# Supplementary Note: Binder Side Chains at the Arsenate Reductase Site

## The target and its site

The target was an arsenate reductase (glutaredoxin type) from Bacteroidota, possibly one domain of a longer protein. Enzymes of this family reduce arsenate to arsenite. The binder was an antibody Fv. All structures and binding outcomes below were computed, and no assay was run.

Target sequence: MTTIYHNPRCGKSREGLAIMEQSGQEFQIIKYLDTPLSKEDIQKLLKKLQYKPIELIRQKETIWKEHFKGKELSDEQIIEAMVQYPKLIERPIVVVGNKAVVGRPPEKIKDLL

Starting Fv: VH: EVQLQQSGPELVKPGASVKMSCKASGYAVTYSFMHWVKQKPGQGLEWIGYISFYDGSAKYNEKFKGKATLTSDKSSSTAYMELSSLTSEDSAVYYCARDPHFDYWGQGTLVTVSA VL: DIVMTQSPATLSVTPGDRVSLSCRASQSIGDELHWYRQKSHESPRLLIKYGSESVSGIPSRFSGSGSGSDFTLSINSVEPEDVGVYYCQNGYIESLTFGSGTKLEIK

In silico complex, binder last:
């Protein structure tokens, strides 16, 4: 199922959504700040992205700087940070089948469609 | 090609209301927002607010609450703005612009409020 | 409310000059900063999106830099058609605001 993980307050996330609409494909929208992602959900996303957990973290966020920056964190601890603080998750994320991209820049989304 | 076509100029009396339109073409509007911007003669740009084509919700700059009313019609891909209780301070060009980074603007609707 | 401060208010230049226009946000806005040029009697036109990203159809002499609260628009060789008013915009949807503009003139 083609899916966009969307934050409506983010301009690049809204641009990604526009690209999805323009494609004419059916897709679902997950507002991940409203519908919590589980540890398992994040692990699946990371696998499809081929990312290490730290690569999905918005490291300039105040939450990251105040609670996590400078610590020796395992991959599991970084994933738990994203479970606890969904704002840390980089966006938008688009999943098509077994592949995913982070739409930054949003034009990368076209590579999956 | 993306186009935002706005309704024509309006000459109106103080105390009246005016409703203008912005018709989008060349893209699907289902999940999009349309923004509105005011520019008084010789002055800068002021953001008024946006309207969602998806659910009809609007967000306003606090300065324009009670002055502007934003609506949309998804089936015609048209956004509307109504300005109420017009005064000379409302004389301006009003633009619509496409969310999120205003890559397309309408041509503007000139509103002149004159006794 | 986020205030967008642009400087200088007016910039008079000779064709071929390299110029920089400053935009400062009163709070960090991340990369939600866009630049527009408005020529006389025209709608504004997007020049640079998200602080530094290029826009299709815009000459390569325009570039953007900066992030957070301090942003710069650069024109590496001003041409006569670049006359107009340049606006920066905080594009953050909850508090969208424009700067006051920088007028670019040819001497």
């Amino acid at each position: 199922m083609t899916t966009i993980y969307h934050n409506p307050r983010c301009g690049k996330s809204r641009e990604g959504l526009a690209i999805m609409e323009q494609s004419g494909q059916e897709f679902q929208i997950i507002k991940y700040l409203d519908t919590p992602l589980s540890k398992e959900d994040i692990q699946k996303l990371l696998k499809k992205l081929q990312y290490k957990p730290i690569e999905l973290i918005r490291q300039k966020e105040t939450i990251w700087k105040e609670h996590f920056k400078g610590k020796e964190l395992s991959d599991e601890q970084i994933i738990e940070a994203m479970v606890q603080y969904p704002k840390l998750i980089e966006r938008p994320i688009v999943v098509v089948g077994n592949k995913a991209v982070v739409g930054r820049p949003p034009e990368k989304i076209k590579d999956l469609l | 090609e993306v186009q935002l076509q706005q309704s024509g100029p309006e000459l109106v009396k103080p105390g009246a209301s005016v409703k203008m339109s912005c018709k989008a073409s060349g893209y699907a509007v289902t999940y999009s927002f349309m923004h509105w911007v005011k520019q008084k003669p010789g002055q800068g740009l002021e953001w008024i607010g946006y309207i969602s084509f998806y659910d009809g919700s609007a967000k306003y700059n606090e300065k324009f609450k009670g002055k502007a009313t934003l609506t949309s019609d998804k089936s015609s891909s048209t956004a509307y703005m109504e300005l109420s209780s017009l005064t000379s301070e409302d004389s301006a060009v009003y633009y619509c612009a496409r969310d999120p980074h205003f890559d397309y603007w309408g041509q503007g609707t000139l509103v002149t409020v004159s006794a | 409310d986020i205030v967008m401060t642009q400087s200088p208010a007016t910039l008079s230049v000779t064709p071929g000059d390299r110029v920089s226009l400053s935009c400062r946000a009163s709070q960090s806005i991340g990369d939600e900063l866009h630049w527009y040029r408005q020529k006389s009697h025209e709608s504004p036109r997007l020049l640079i999106k998200y602080g530094s990203e290029s826009v299709s159809g815009i000459p390569s002499r325009f570039s953007g830099s900066g992030s957070g609260s301090d942003f710069t628009l650069s024109i590496n060789s001003v041409e006569p058609e670049d006359v107009g008013v340049y606006y920066c915009q905080n594009g953050y949807i909850e508090s969208l605001t424009f700067g006051s503009g920088t007028k670019l003139e040819i001497k």

Binder residues carry the prefix H: or L: and are numbered sequentially along each chain; target residues have no prefix. The site centered on a helical stretch from G11 to S23, flanked by strand residue I29 and by loops containing R9, R58, R91 and R104. It was highly charged: basic K12 and R14 lay close to acidic E15 and E21, with E107 nearby. "The parent sequence" means the best design so far, initially the starting Fv.

## CDR-H1, CDR-H3 and the light-chain loops

Trial 1 combined three changes in CDR-H1 with one in CDR-H2: H:A28T/H:Y31F/H:S32P/H:S52Y. Next to the parent sequence, this variant was predicted to bind the target far worse. In the parent, H:A28 lay against E21, and H:Y31 covered L17, E21 and I29 while its backbone hydrogen-bonded to E21. H:S32 and H:S52 had no lasting contact. The variant's placement could not be modelled reliably, so its new contacts are unknown. Proline may have disturbed the loop, but the changes were not separated.

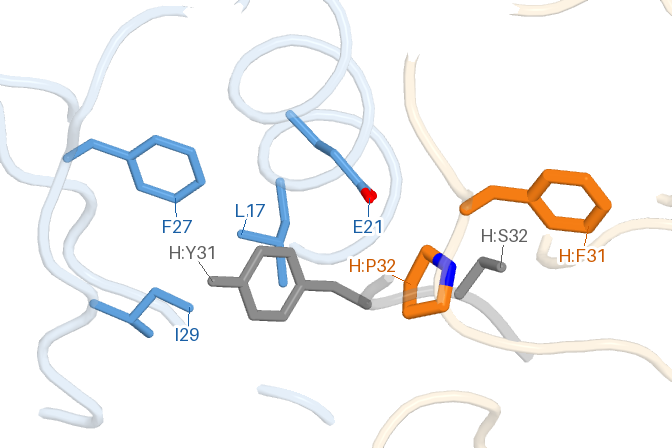
Close-up of H:Y31F and H:S32P laid onto the earlier design's pose, with target L17, E21, F27 and I29; old side chains are gray, new ones orange and target residues blue. Only one of the repeated predictions is pictured each time, with dashes for its possible hydrogen bonds; the discussion ignores those that don't recur across predictions.

Trial 2 changed CDR-H3, CDR-L1 and CDR-L2 together: H:D99E/H:P100N/L:E32V/L:Y50R. The note on this variant is that affinity was predicted to weaken greatly. The parent's H:D99 formed a salt bridge with R14, and H:P100 nestled against G11, R14 and E15. The side chains of L:E32 and L:Y50 hydrogen-bonded to the backbone of G11, and L:Y50 also bonded to E15. The model gave no dependable arrangement for the replacements. Valine cannot replace glutamate's polar bond, and arginine put positive charge near K12; either may have contributed.

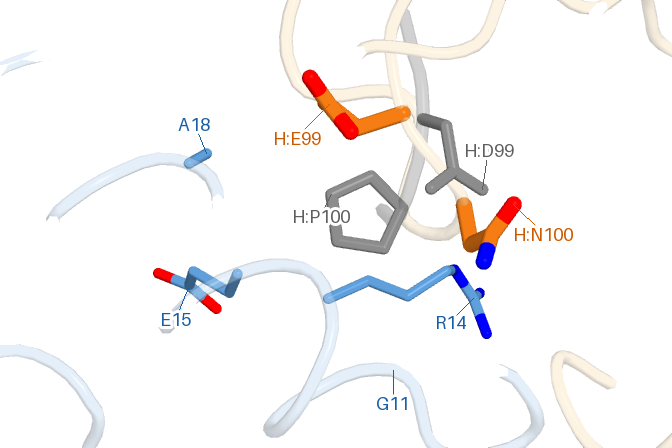
Close-up of H:P100N and H:D99E laid onto the earlier design's pose, with target G11, R14, E15 and A18.

Trial 3 paired a CDR-H1 change with one in CDR-L2 and two in CDR-L3: H:Y31F/L:Y50F/L:Y92F/L:E94Q. With these introduced, binding was predicted to weaken. H:F31 kept the parent's contacts and also reached F27. L:F50 still covered G11 and K12 but lost the hydrogen bonds to G11 and E15. L:Q94 touched R9 without the salt bridge of L:E94, while L:F92 kept only a marginal contact with R9. The lost polar and charged interactions probably mattered, though their shares are unknown.

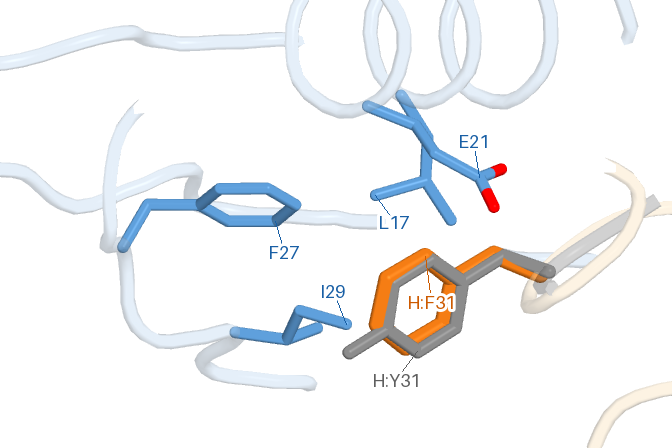
Close-up of H:Y31F, with target L17, E21, F27 and I29.

Trial 4 made two changes in CDR-H1, one in CDR-L1 and one in CDR-L3: H:G26D/H:Y31I/L:D31E/L:I93T. It left the Fv a far weaker predicted binder. H:G26 had only grazed Q22, whereas H:Y31 filled the L17, E21 and I29 surface. L:D31 formed salt bridges with K12 and R104, and L:I93 rested on R9 and R14. No trustworthy pose emerged for the variant. Isoleucine lacks tyrosine's aromatic ring and hydroxyl, a plausible handicap, but the result belongs to the whole set.

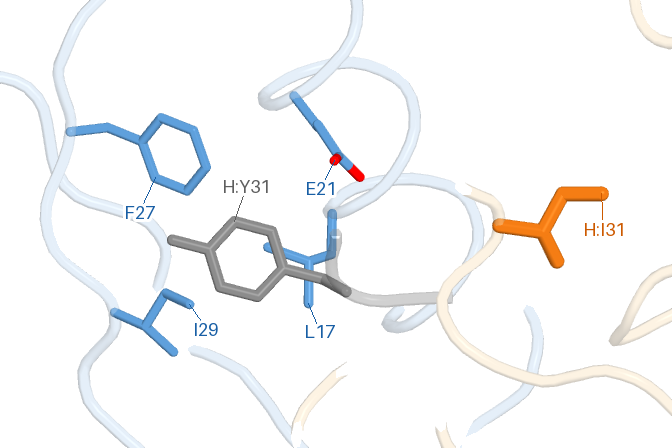
Close-up of H:Y31I laid onto the earlier design's pose, with target L17, E21, F27 and I29.

Trial 5 joined a CDR-H1 change to two in CDR-L3: H:T30I/L:G91P/L:I93F. Next to the parent sequence, this variant was predicted to bind far worse. H:T30 had hydrogen-bonded to E21 through both backbone and side chain; isoleucine cannot make the side-chain bond. L:G91 lay at the edge of R14, and L:I93 sat against R9 and R14. The modelled complex was again too uncertain to read contacts from. Proline's rigidity and phenylalanine's bulk may also have been unwelcome in CDR-L3.

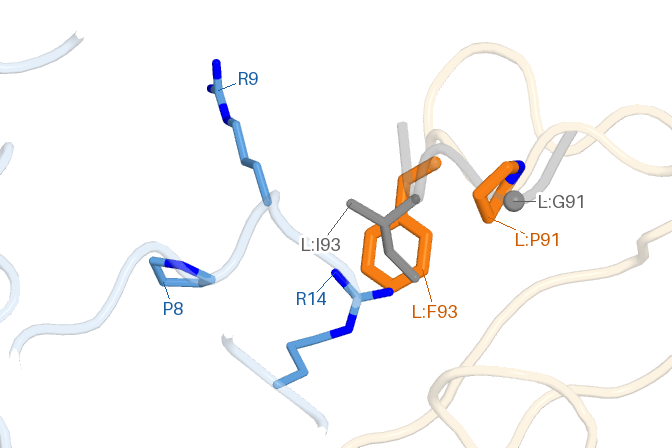
Close-up of L:I93F and L:G91P laid onto the earlier design's pose, with target P8, R9 and R14.

## The E15 contact and the E21 edge

Trial 6 was a single change in CDR-H3, H:H101E. The note here is that predicted affinity weakened. H:H101 had rested on E15; glutamate placed a second negative charge beside it, and L:I93 lost its contact with R9. Charge repulsion is the likely reason.

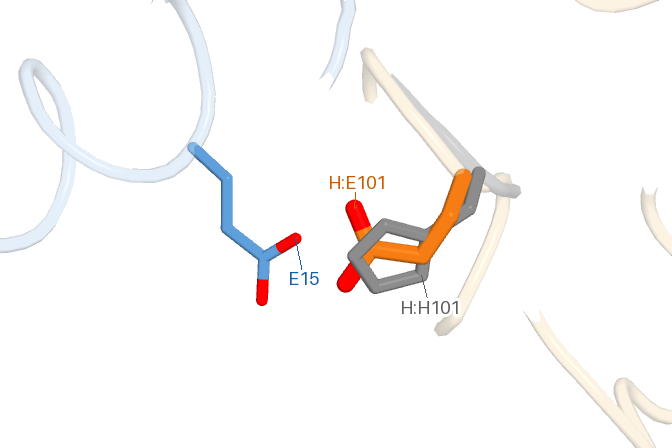
Close-up of H:H101E, with target E15.

Trial 7 was also a single change, H:V29N in CDR-H1. With it introduced, binding was predicted to improve, and H:V29N entered the parent sequence. H:V29 had only skimmed E21, whereas the backbone of H:N29 hydrogen-bonded to it. Polar asparagine probably suits this charged edge better than greasy valine, although its side chain showed no bond of its own.

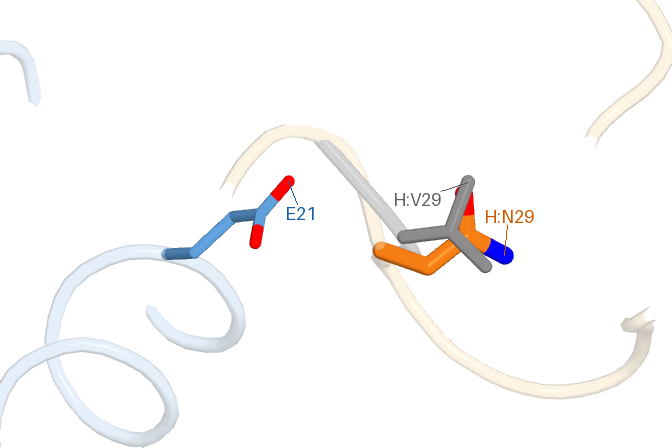
Close-up of H:V29N, with target E21.

## The light-chain rim and the R14 contact

Trial 8 changed one CDR-L2 and two CDR-L3 residues: L:E53G/L:Y92R/L:L96S. It left the Fv a stronger predicted binder, and all three changes were carried forward. The contacts do not explain this. L:G53 gave up a salt bridge with K12, while positions L:92 and L:96 had no lasting target contact before or after. Elsewhere, H:Y31 lost touch with F27, H:P100 with R14, and L:E94 lost its salt bridge with R9.

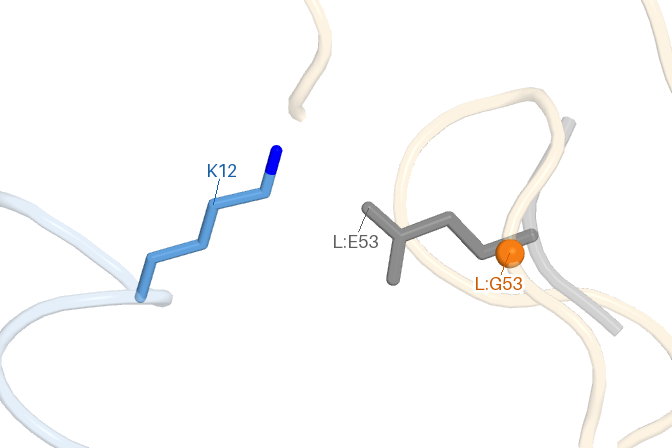
Close-up of L:E53G, with target K12.

Trial 9 made three changes in CDR-H1: H:Y27P/H:Y31F/H:F33L. Next to the parent sequence, this variant was predicted to bind far worse. H:F31 lost the L17, E21 and I29 surface, and H:L33 kept only a slight contact with R14. H:A28 moved off E21, and the backbone bonds of H:N29 and H:T30 to E21 disappeared, though H:T30 still touched that residue. H:Y27 had merely brushed Q22, but proline there may have reshaped the loop.

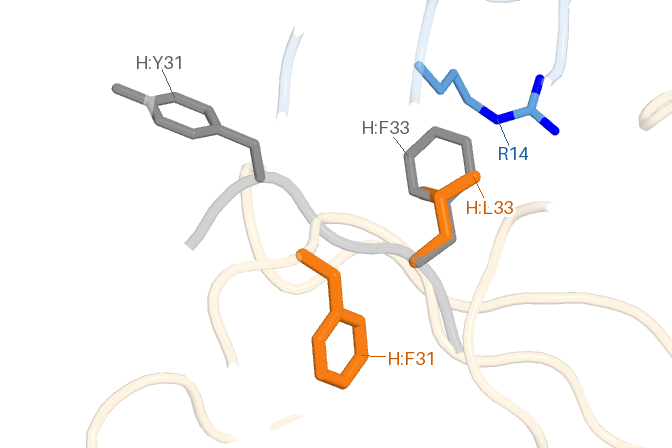
Close-up of H:Y31F and H:F33L, with the old binder laid onto the new pose and target R14 shown.

Trial 10 tested H:F33L alone. The note is that predicted affinity stayed about the same, and the parent sequence was kept. Leucine still covered R14, so a greasy side chain of either shape appeared sufficient. This change alone therefore did not account for the large loss in trial 9.

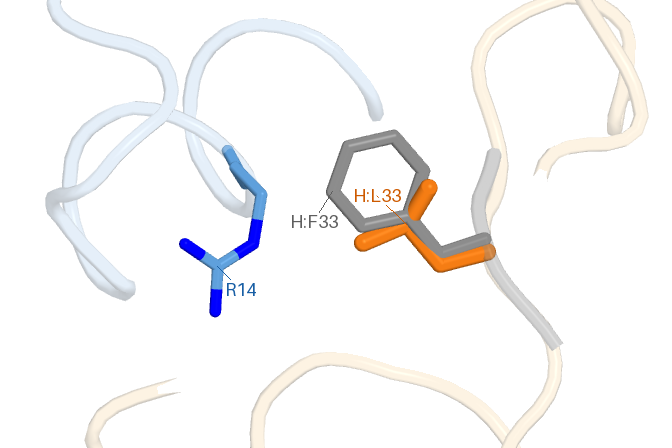
Close-up of H:F33L, with target R14.

## CDR-H1 and the charged periphery

Trial 11 changed CDR-H1 and all three light-chain CDRs: H:A28R/L:G30E/L:G53E/L:R92L. With these introduced, binding was predicted to improve, and all four joined the parent sequence. H:R28 kept its neighbors E21 and Q22 and added a side-chain hydrogen bond to the backbone of E21. L:E30 formed salt bridges with R58 and R91, though near E61; L:E53 regained the one with K12, though near E107. L:L92 made no lasting contact. Added charge pairing may explain the gain, but no single change can be credited.

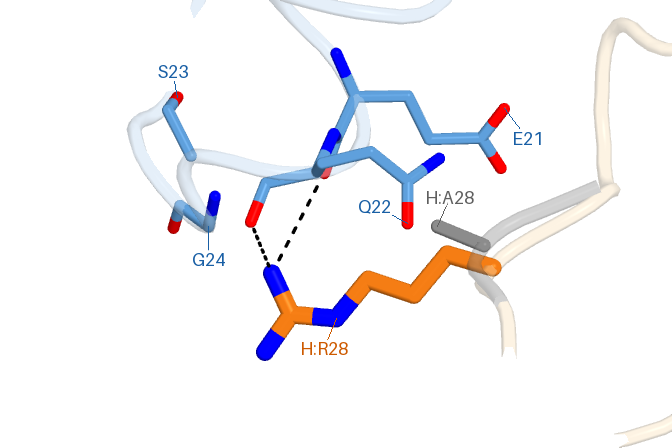
Close-up of H:A28R, with target E21, Q22, S23 and G24.

Trial 12 put two changes in CDR-H1, one in CDR-L1 and one in CDR-L2: H:R28T/H:Y31F/L:E30G/L:G51A. It left the Fv a far weaker predicted binder. H:T28 lost the side-chain bond to E21 and the contact with Q22's side, keeping a backbone bond to Q22. L:G30 lost both salt bridges. H:F31 kept its contacts and added F27, while L:A51, like the glycine before it, touched nothing lastingly. The lost polar and charged bonds likely contributed.

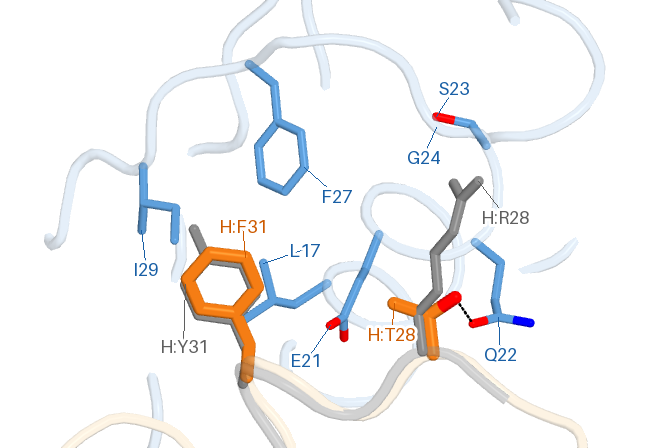
Close-up of H:Y31F and H:R28T, with target L17, E21, Q22, S23, G24, F27 and I29.

Trial 13 combined two CDR-H1 changes with one in CDR-L3: H:N29L/H:Y31E/L:G91S. Next to the parent sequence, this variant was predicted to bind far worse. H:L29 lost the backbone bond to E21, as did H:T30. H:E31 lost I29 and brought negative charge toward E21, a likely source of repulsion. L:S91, like glycine, only grazed R14.

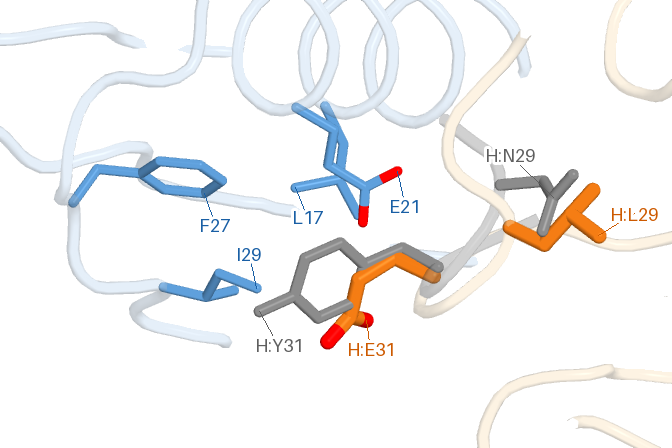
Close-up of H:Y31E and H:N29L, with target L17, E21, F27 and I29.

Trial 14 changed CDR-H1 twice and CDR-L1 once: H:R28L/H:Y31V/L:E32R. The note is that predicted affinity weakened greatly. Leucine cannot replace H:R28's polar bond to E21, valine is much smaller than H:Y31, and arginine reversed the charge of L:E32 near K12. These are plausible reasons only, since the variant's pose was unreliable.

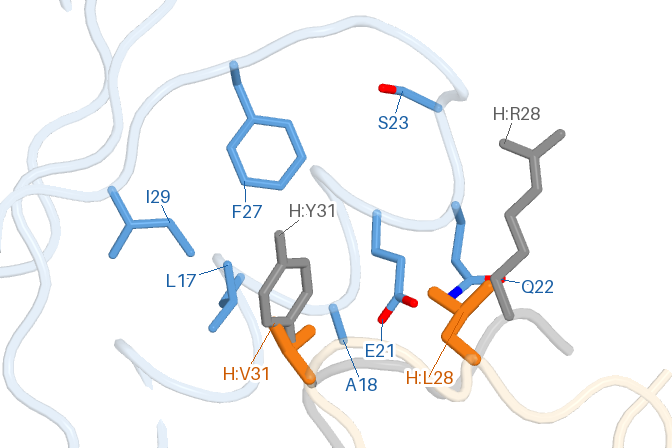
Close-up of H:Y31V and H:R28L laid onto the earlier design's pose, with target L17, A18, E21, Q22, S23, F27 and I29.

Trial 15 made two changes in CDR-H1 and one in CDR-L2: H:Y31W/H:F33Y/L:E53D. With these introduced, binding was predicted to stay about the same, and the parent sequence was kept. H:W31 covered the same surface, H:Y33 still met R14, and L:D53 kept the salt bridge with K12. Like-for-like aromatic and acidic replacements probably preserved the essentials.

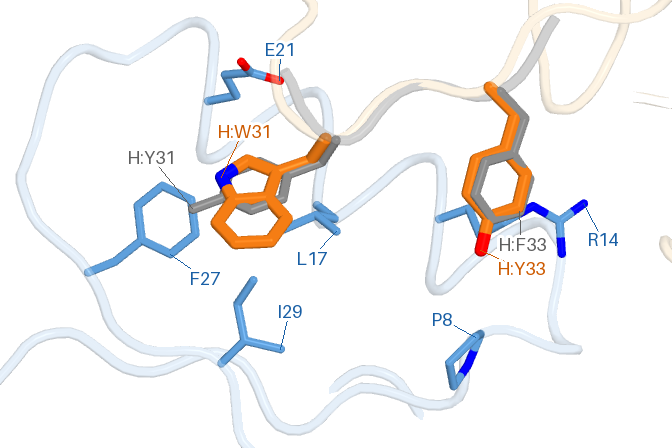
Close-up of H:Y31W and H:F33Y, with target P8, R14, L17, E21, F27 and I29.

## The final Fv and what this target wants

The best design was the parent sequence set in trial 11. It differed from the start by H:A28R/H:V29N/L:G30E/L:Y92L/L:L96S and was predicted to bind far better.

Final Fv: VH: EVQLQQSGPELVKPGASVKMSCKASGYRNTYSFMHWVKQKPGQGLEWIGYISFYDGSAKYNEKFKGKATLTSDKSSSTAYMELSSLTSEDSAVYYCARDPHFDYWGQGTLVTVSA VL: DIVMTQSPATLSVTPGDRVSLSCRASQSIEDELHWYRQKSHESPRLLIKYGSESVSGIPSRFSGSGSGSDFTLSINSVEPEDVGVYYCQNGLIESSTFGSGTKLEIK

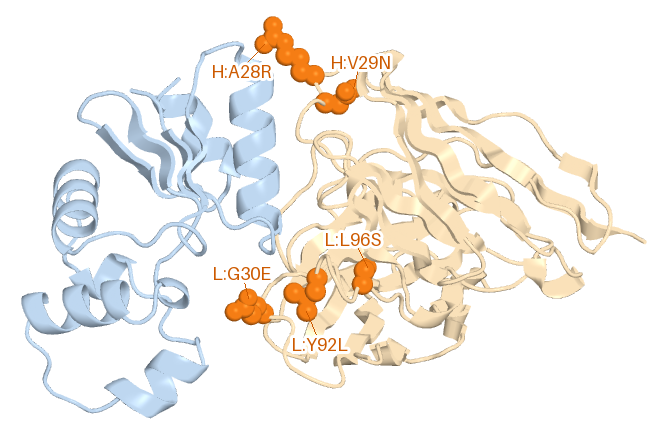
The whole final complex, with the target pale blue, the binder pale orange and side chains that differ from the start as orange spheres.

The predictions favor a CDR-H1 that follows E21 closely. Asparagine at H:29 has the clearest support, having been tested alone. Arginine at H:28 is favored more cautiously, because its gain and the losses with threonine or leucine all came in combinations. At H:31, a large aromatic with some polar character looks best: tryptophan was tolerated, while phenylalanine, isoleucine, valine and glutamate appeared only in weaker sets. H:33 needs a side chain that covers R14, and phenylalanine, leucine and tyrosine all served.

Around the basic residues, the predictions favor acidic partners: H:D99 for R14, L:D31 for K12 and R104, L:E94 for R9, and L:E30 for R58 and R91. L:53 is less certain, since glycine and glutamate each arrived in an improved set. L:Y50 and L:E32 are best kept for their polar bonds near G11, although their replacements were never tested alone.

The clearest thing to avoid is negative charge at H:101, beside E15. Prolines in CDR-H1 or CDR-L3, and positive charge at L:32 or L:50, are also poor bets, though they were seen only in combinations.